Scientist: How does a nanobody grip a helical surface where a few hydrophobic side chains lie among many charged ones? The target is a bacterial coiled coil domain-containing protein, and numbering is sequential along each chain.

Target: MSEKEAYEKKLQAQLDEWNSEIDKLKAKADKAEADAQLEYYQQIDALREKQEKSNQKLDELKSASDDAWKDLKTGIDSALDSLGRSLESAKSRFK

Starting nanobody: QVKLEESGGGSVQAGGSLRLSCAASGHISDIIRMGWFRQVPGKEREGVARIFVKVGATWYADSVRDRFTISQDNAKNTVYLQMNSLKLEDTAIYYCTLVDLFPSYSSGSGIVWGQGTQVTVSS

A model of the two together, with the target as the first chain:
Amino acid sequence: MSEKEAYEKKLQAQLDEWNSEIDKLKAKADKAEADAQLEYYQQIDALREKQEKSNQKLDELKSASDDAWKDLKTGIDSALDSLGRSLESAKSRFK
Amino acid sequence: QVKLEESGGGSVQAGGSLRLSCAASGHISDIIRMGWFRQVPGKEREGVARIFVKVGATWYADSVRDRFTISQDNAKNTVYLQMNSLKLEDTAIYYCTLVDLFPSYSSGSGIVWGQGTQVTVSS
């Protein structure tokens, strides 16, 4: 397994785990009272946008050559950091 | 699977109005948000208007607030964007979007994108 492939697998596993966490937040939002539901849906909407950006970065990585893929790392790491922090913030807000 | 079909784009003079429509089809019982993004070629997509369909709350970008209105027809899984007092800077491709509460099994973010409809505002 190449260094690139190992990085791809690590990122994909992280994104899969966070998708499961977002799914749990959706169940809580669906059961919440109306006033809380709006905030929770807004948080889920924002998380879905960050998730899409992260998936786009992973697709770019998968398409990159072995010579060029490391140039993408900073952008990928930044996108995943942003998603991860937003998810942790949302988890602390959902009861 | 869910598909989005936009309509209502076209050309209009500055100060004029257009109404965009977006109909969602397929198995779509669990939408939490529909909305519109726009993109000027060479620039990133930006959010324009959103409606949280289960609760009816709306959101607008500052650049379109008080000029654009998003509304919904829940019986038809359709949203509309009424665009009034159009400016040259509103020229863009407008994309309908939908966020699913329970997205499908694929890799997805849960966001569905339409094909886009061109809006051109001329002086």

Colleague: The structures and binding effects here are all computed, and none is measured. At the start, the binder's CDR2 loop covers the patch around target Leu38 and Tyr41, two binder arginines meet target Asp45 and Glu49, and CDR3 lies across target Arg48 and Glu52.

Scientist: Take F52Y/V55L, in CDR2. Binder Phe52 rests against target Leu38, Tyr41, Gln42 and Asp45, and binder Val55 touches that same leucine. What happens?

Colleague: The mutant is predicted to be tolerated, with little change, so the starting design remains the current lead. Tyr52 keeps the ring's contacts and adds a hydrogen bond to target Asp45, while Leu55 also reaches target Gln37 and Tyr41. Binder Lys54 loses its contact with Tyr41, which may offset those additions.

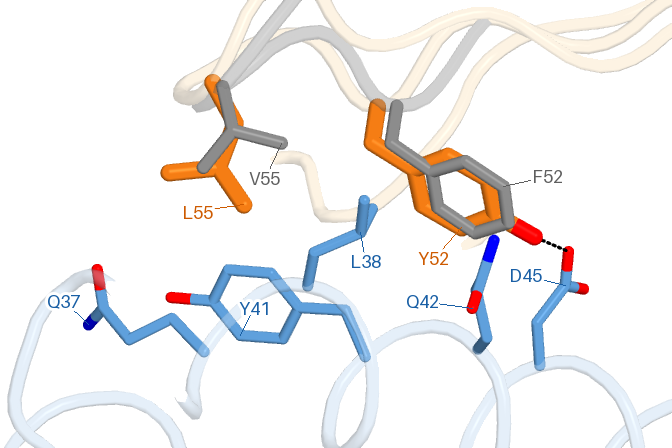
F52Y/V55L, with old side chains gray, new ones orange, and target Gln37, Leu38, Tyr41, Gln42 and Asp45 blue. Each close-up shows one of several predicted models, with close polar atoms joined by dashes; the discussion ignores those that don't recur across predictions.

Scientist: R50I/F52P replaces that ring along with CDR2's Arg50, which forms salt bridges with target Asp45 and Glu49. How does it fare?

Colleague: Computed binding goes down sharply, and no reliable bound arrangement emerges. Isoleucine cannot pair with the acids, and proline removes the aromatic surface while restricting the backbone. Either could be responsible.

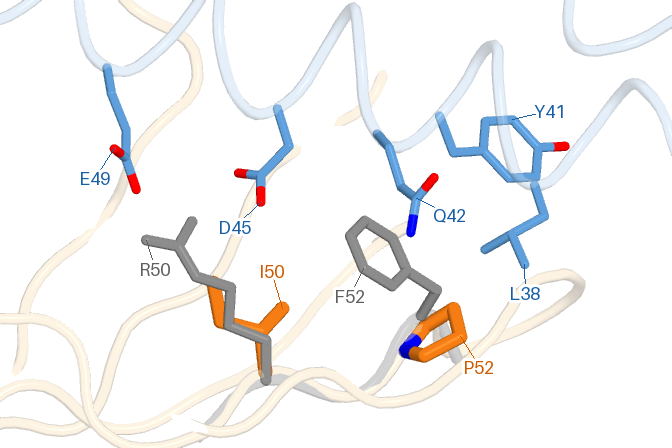
R50I/F52P laid onto the earlier design's pose, beside target Leu38, Tyr41, Asp45 and Glu49.

Scientist: What about S104R/G108R, in CDR3? Ser104 has no lasting target contact, and Gly108 only grazes target Asn19, Gln51 and Asn55.

Colleague: This mutant is predicted to bind better and becomes the current lead. Arg104 forms a salt bridge with target Asp23. Arg108 forms another with target Asp59, lies against Asn55 and makes a backbone hydrogen bond to Gln51. The long, positive side chains probably help by reaching outlying acids, though their shares cannot be separated.

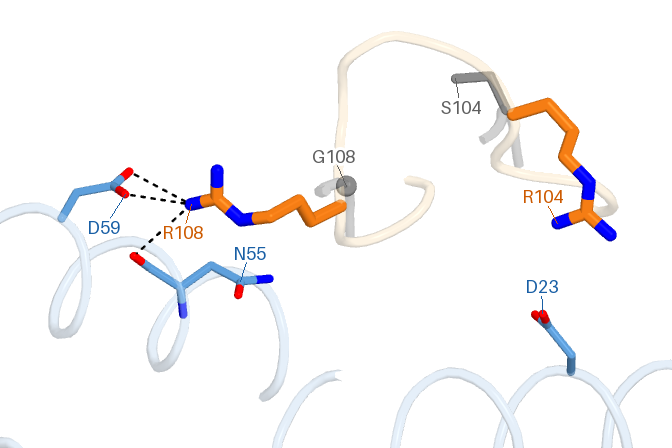
S104R/G108R with target Asp23, Asn55 and Asp59.

Scientist: R33P/R50Q changes Arg33 in CDR1 and Arg50 in CDR2. Both pair with target Asp45 and Glu49, and Arg33 also presses against that aspartate.

Colleague: That is predicted to be severely damaging, leaving the binder's placement uncertain. Glutamine can form hydrogen bonds, but neither replacement is charged, so the two target acids probably go uncompensated. Proline may also distort CDR1.

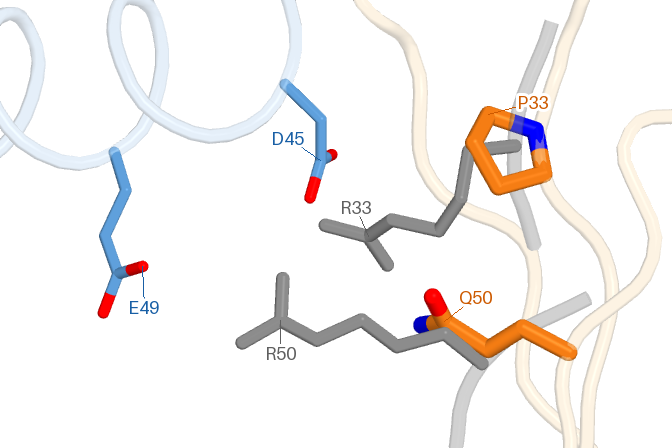
R33P/R50Q with target Asp45 and Glu49.

Scientist: And F52V/F102Y? Binder Phe52 covers the target's Leu38 and Tyr41 patch, while CDR3's Phe102 has no consistent partner.

Colleague: It underperforms badly in silico, with no dependable pose. Valine is hydrophobic but short, and may fail to span the surface that the ring covers. An effect of the new tyrosine cannot be excluded.

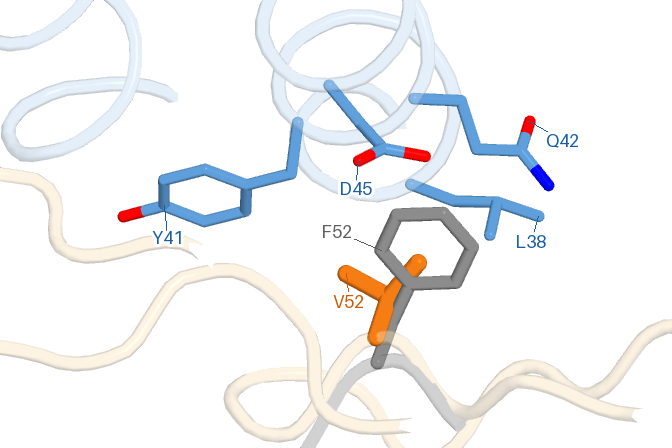
F52V with target Leu38, Tyr41, Gln42 and Asp45.

Scientist: F52I/P103I puts isoleucine over that patch and also replaces CDR3's Pro103, which brushes target Asp23 and Arg48. What follows?

Colleague: Predicted binding is much worse, and the new contacts cannot be assigned. A branched aliphatic chain may be a poor substitute for a flat ring, and losing the proline could loosen CDR3.

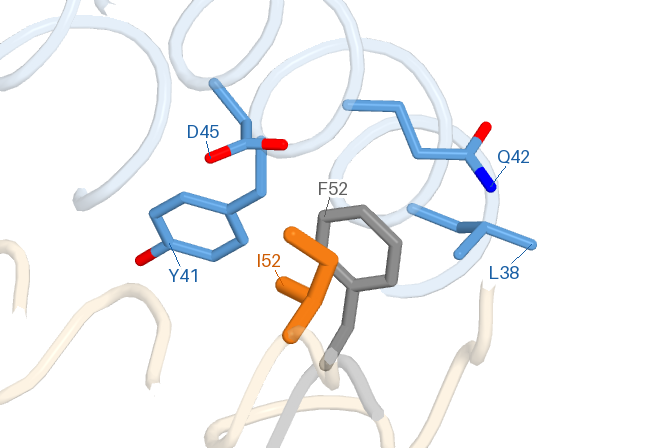
F52I with target Leu38, Tyr41, Gln42 and Asp45.

Scientist: P103T/R108E changes the same proline and reverses the charge of binder Arg108, the partner of target Gln51, Asn55 and Asp59.

Colleague: The pair is computed to be unfavorable. Thr103 touches target Asp23 and hydrogen-bonds to it, but Glu108 merely skims target Asn55, and the bridge to Asp59 is gone. Binder Ile32 also loses target Ile44, binder Ser109 loses target Gln51, and binder Arg45 loses a salt bridge with target Glu52. Repulsion between the new glutamate and target Asp59 is a plausible cause.

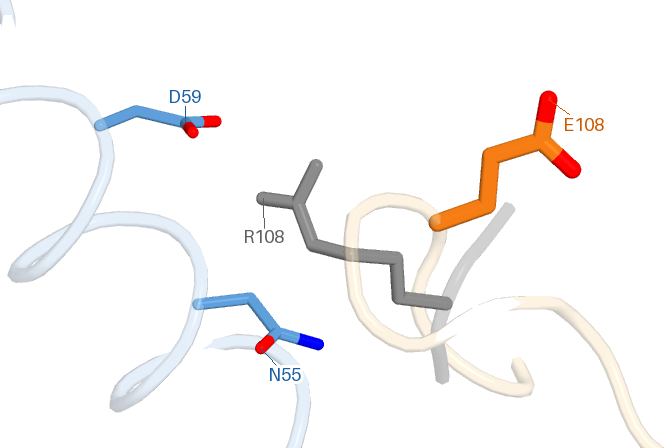
R108E with target Asn55 and Asp59.

Scientist: How about L101G/S109D, also in CDR3? Leu101 leans on target Lys26, while Ser109 contacts target Gln51 and Glu52, hydrogen-bonding to the latter.

Colleague: Computed binding goes up, making this the current lead. Gly101 makes a backbone hydrogen bond to target Arg48. Binder Asp30 gains a salt bridge with target Lys26 and binder Val55 reaches target Tyr41, though binder Phe37 loses target Glu49. Asp109 sits against target Glu52, a pairing of like charges that does not explain the gain. Removing the leucine perhaps lets the loops settle differently.

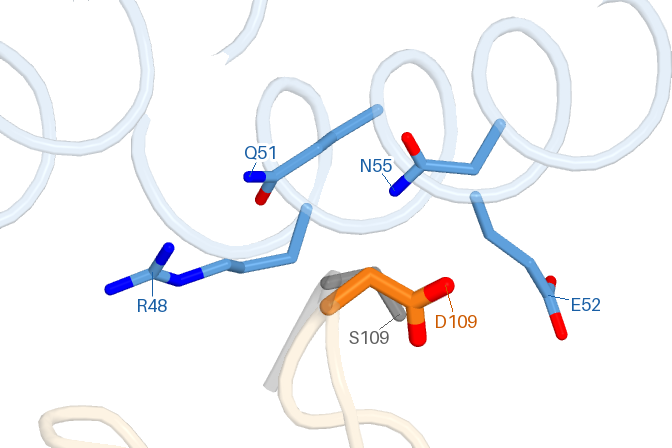
S109D with target Arg48, Gln51, Glu52 and Asn55.

Scientist: F52T/K54L alters the CDR2 ring on the hydrophobic patch and nearby Lys54, which touches target Tyr41 and lies close to the likewise positive target Lys26.

Colleague: The mutant is predicted to bind far worse, and it has no well-defined position on the target. Any relief of repulsion between the lysines seems outweighed, possibly because small, polar threonine covers so little of the patch.

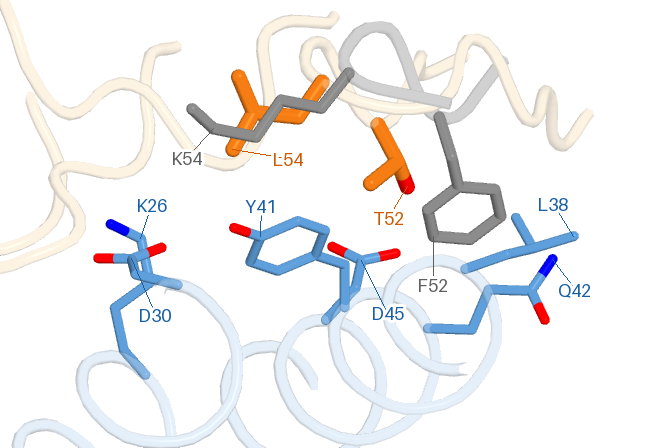
F52T/K54L with target Lys26, Asp30, Leu38, Tyr41, Gln42 and Asp45.

Scientist: What does R50L/F52E do? Binder Arg50 bridges to target Asp45 and Glu49, and binder Phe52 lies over that aspartate and the adjoining patch.

Colleague: Computed binding drops steeply, without a trustworthy complex to inspect. Removing a positive charge and adding a negative one beside the target's acids probably turns attraction into repulsion, on top of losing the ring.

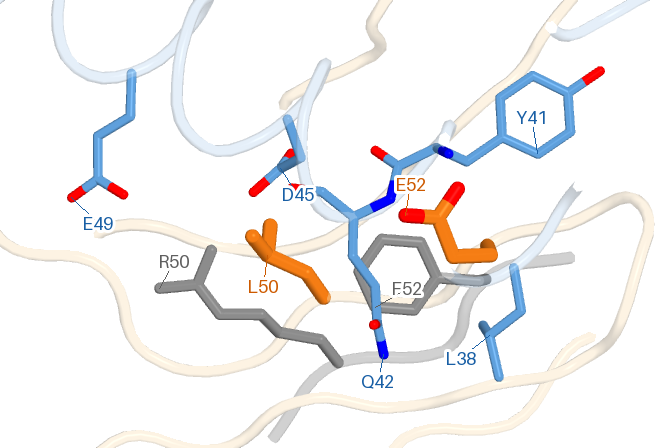
R50L/F52E with target Leu38, Tyr41, Asp45 and Glu49.

Scientist: Consider P103T/D109S. Binder Pro103 now rests on target Arg48, and binder Asp109 on target Glu52.

Colleague: Predicted binding is about the same, so the current lead stays. Thr103 hydrogen-bonds to target Asn19, and Ser109 regains its contact with target Gln51 and its hydrogen bond to Glu52. Unless the two effects cancel, both positions have some latitude. That hints that L101G drives the earlier gain alongside S109D, and R108E the earlier loss alongside P103T.

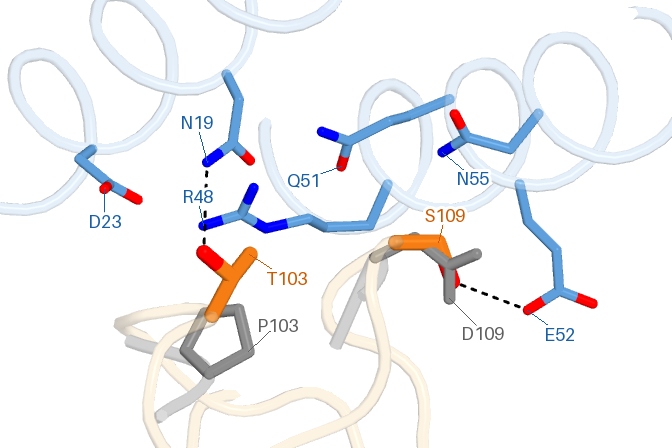
P103T/D109S with target Asn19, Asp23, Arg48, Gln51 and Glu52.

Scientist: And G101L/R108V? Binder Gly101 has its backbone bond to target Arg48, and binder Arg108 engages target Asn55 and Asp59.

Colleague: This combination is computed to be strongly unfavorable. Leu101 and Val108 make backbone hydrogen bonds to target Lys26 and Asn55, respectively, but the bridge to Asp59 disappears. So do the bridge from binder Asp30 to target Lys26 and the contact of binder Ile32 with target Ile44. The lost charge pairs likely cost more than is gained by binder Lys54 no longer lying near Lys26.

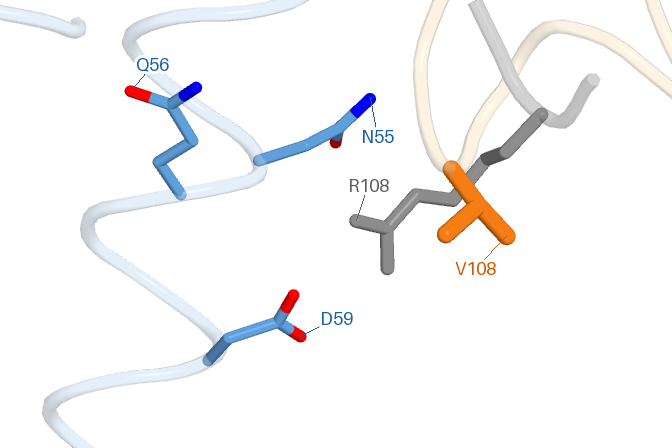
R108V with target Asn55, Gln56 and Asp59.

Scientist: R33F/R108D changes binder Arg33, paired with target Asp45 and Glu49, and binder Arg108, paired with target Asp59. What is the prediction?

Colleague: It underperforms by a wide margin in silico, and its bound geometry is unresolved. Phenylalanine cannot supply the central salt bridges, and aspartate would face another acid, so charge matching probably suffers at both sites.

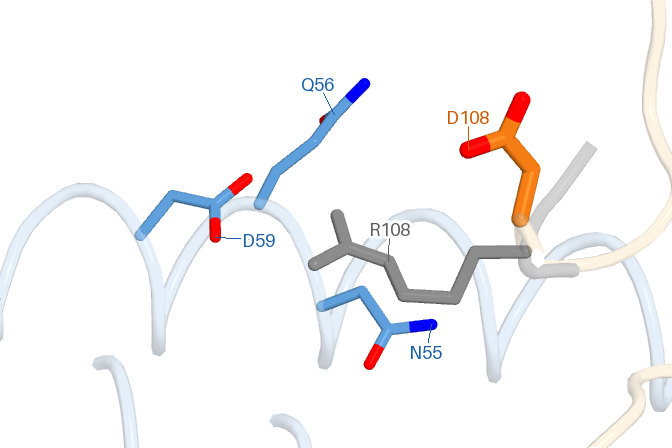
R108D laid onto the earlier design's pose, near target Asn55, Gln56 and Asp59.

Scientist: What of F52V/P103Y, replacing the binder's ring on target Leu38 and Tyr41 and its proline on target Arg48?

Colleague: Binding is predicted to be much weaker, with no clear docking arrangement. Valine at 52 fares poorly with two different companion substitutions, which points toward the missing ring, although a bulky Tyr103 could add trouble.

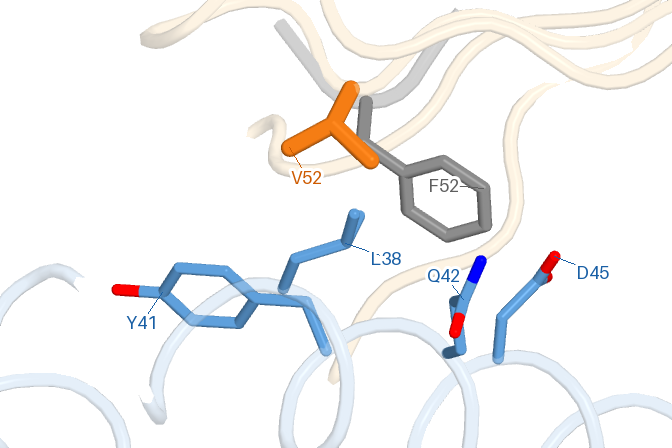
F52V laid onto the earlier design's pose, with target Leu38, Tyr41, Gln42 and Asp45.

Scientist: I32Y/F52S exchanges that CDR2 ring for serine and puts a ring in CDR1, where Ile32 contacts target Lys26, Tyr41 and Ile44.

Colleague: The substitutions are predicted to be highly damaging, and the binder cannot be placed with confidence. Serine probably leaves the patch uncovered, while tyrosine may crowd the space that isoleucine fills.

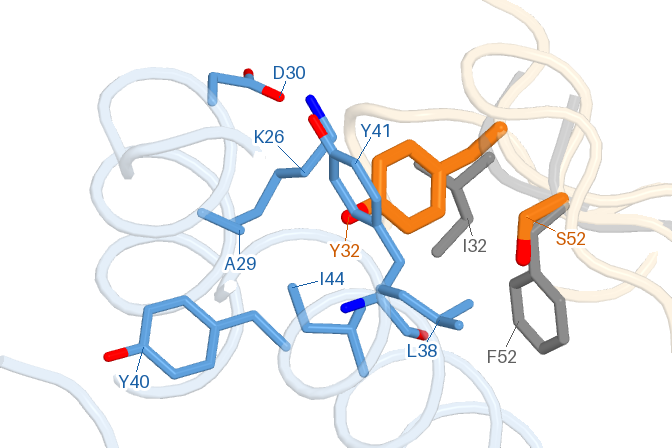
I32Y/F52S laid onto the earlier design's pose, with target Lys26, Asp30, Leu38, Tyr41 and Ile44.

Scientist: How does F102W/I111A fare? In the current lead's CDR3, Phe102 lies against target Asp23 and Lys26, and Ile111 against target Arg48, Glu49 and Glu52.

Colleague: Computed binding falls a long way, leaving no reliable contacts to read. Charged side chains have hydrocarbon stems that isoleucine can cover and alanine may not reach. Tryptophan might also be too large for its site.

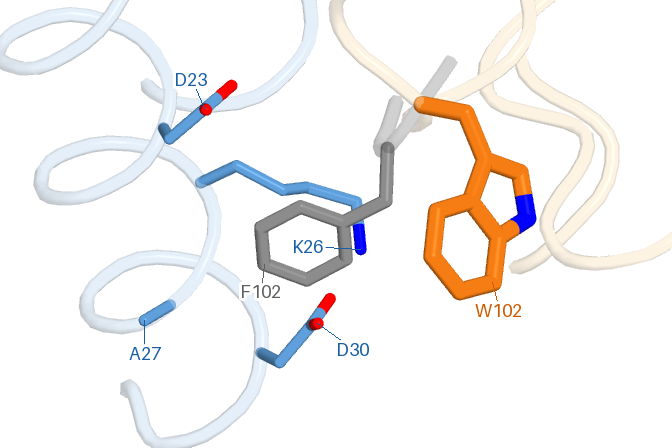
F102W laid onto the earlier design's pose, with target Asp23, Lys26, Ala27 and Asp30.

Scientist: And F52Y/V53P, in CDR2? Phe52 contacts target Leu38, Tyr41, Gln42 and Asp45, while binder Val53 has no persistent target contact.

Colleague: This mutant is predicted to be advantageous and becomes the current lead. Tyr52 preserves the packing and hydrogen-bonds to target Asp45, while Pro53 has no steady partner either. Binder Val55 gains target Gln37, and binder Ile32 loses target Ile44. The same tyrosine bond brings no net gain with V55L, so proline may help by shaping the loop, or the intervening CDR3 changes may matter.

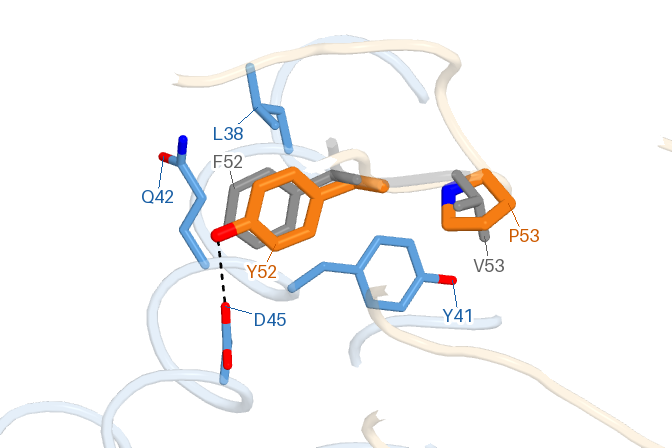
F52Y/V53P with target Leu38, Tyr41, Gln42 and Asp45.

Scientist: Which design is best overall?

Colleague: That one, carrying F52Y/V53P/L101G/S104R/G108R/S109D. It is predicted to bind far better than the starting nanobody, with a confidently modelled interface.

Final nanobody: QVKLEESGGGSVQAGGSLRLSCAASGHISDIIRMGWFRQVPGKEREGVARIYPKVGATWYADSVRDRFTISQDNAKNTVYLQMNSLKLEDTAIYYCTLVDGFPRYSSRDGIVWGQGTQVTVSS

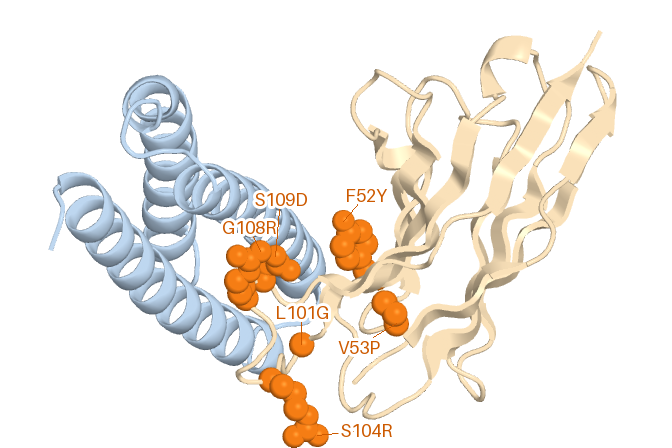
The whole final complex, with the target pale blue, the binder pale orange, and side chains that differ from the start as orange spheres.

Scientist: So what does this target want from a binder?

Colleague: The predictions favor an aromatic ring at binder position 52, phenylalanine or tyrosine, over target Leu38 and Tyr41, surrounded by binder Ile32, Val55 and Ala57. They also favor positive charge facing the target's acids: binder Arg33 and Arg50 at target Asp45 and Glu49, and binder Arg108 at target Asp59. The case for binder Arg104 is weaker, as its salt bridge is absent from the final interface.

In CDR3, the favored combination has glycine at 101 and hydrophobic Ile111 across target Arg48, Glu49 and Glu52, while position 109 appears to accept serine or aspartate. The predictions argue against a nonaromatic residue at 52, uncharged replacements for the central arginines, an acid at 108, and enlarging 102 while trimming 111. Because the substitutions all come in pairs, each preference at a single position remains an inference.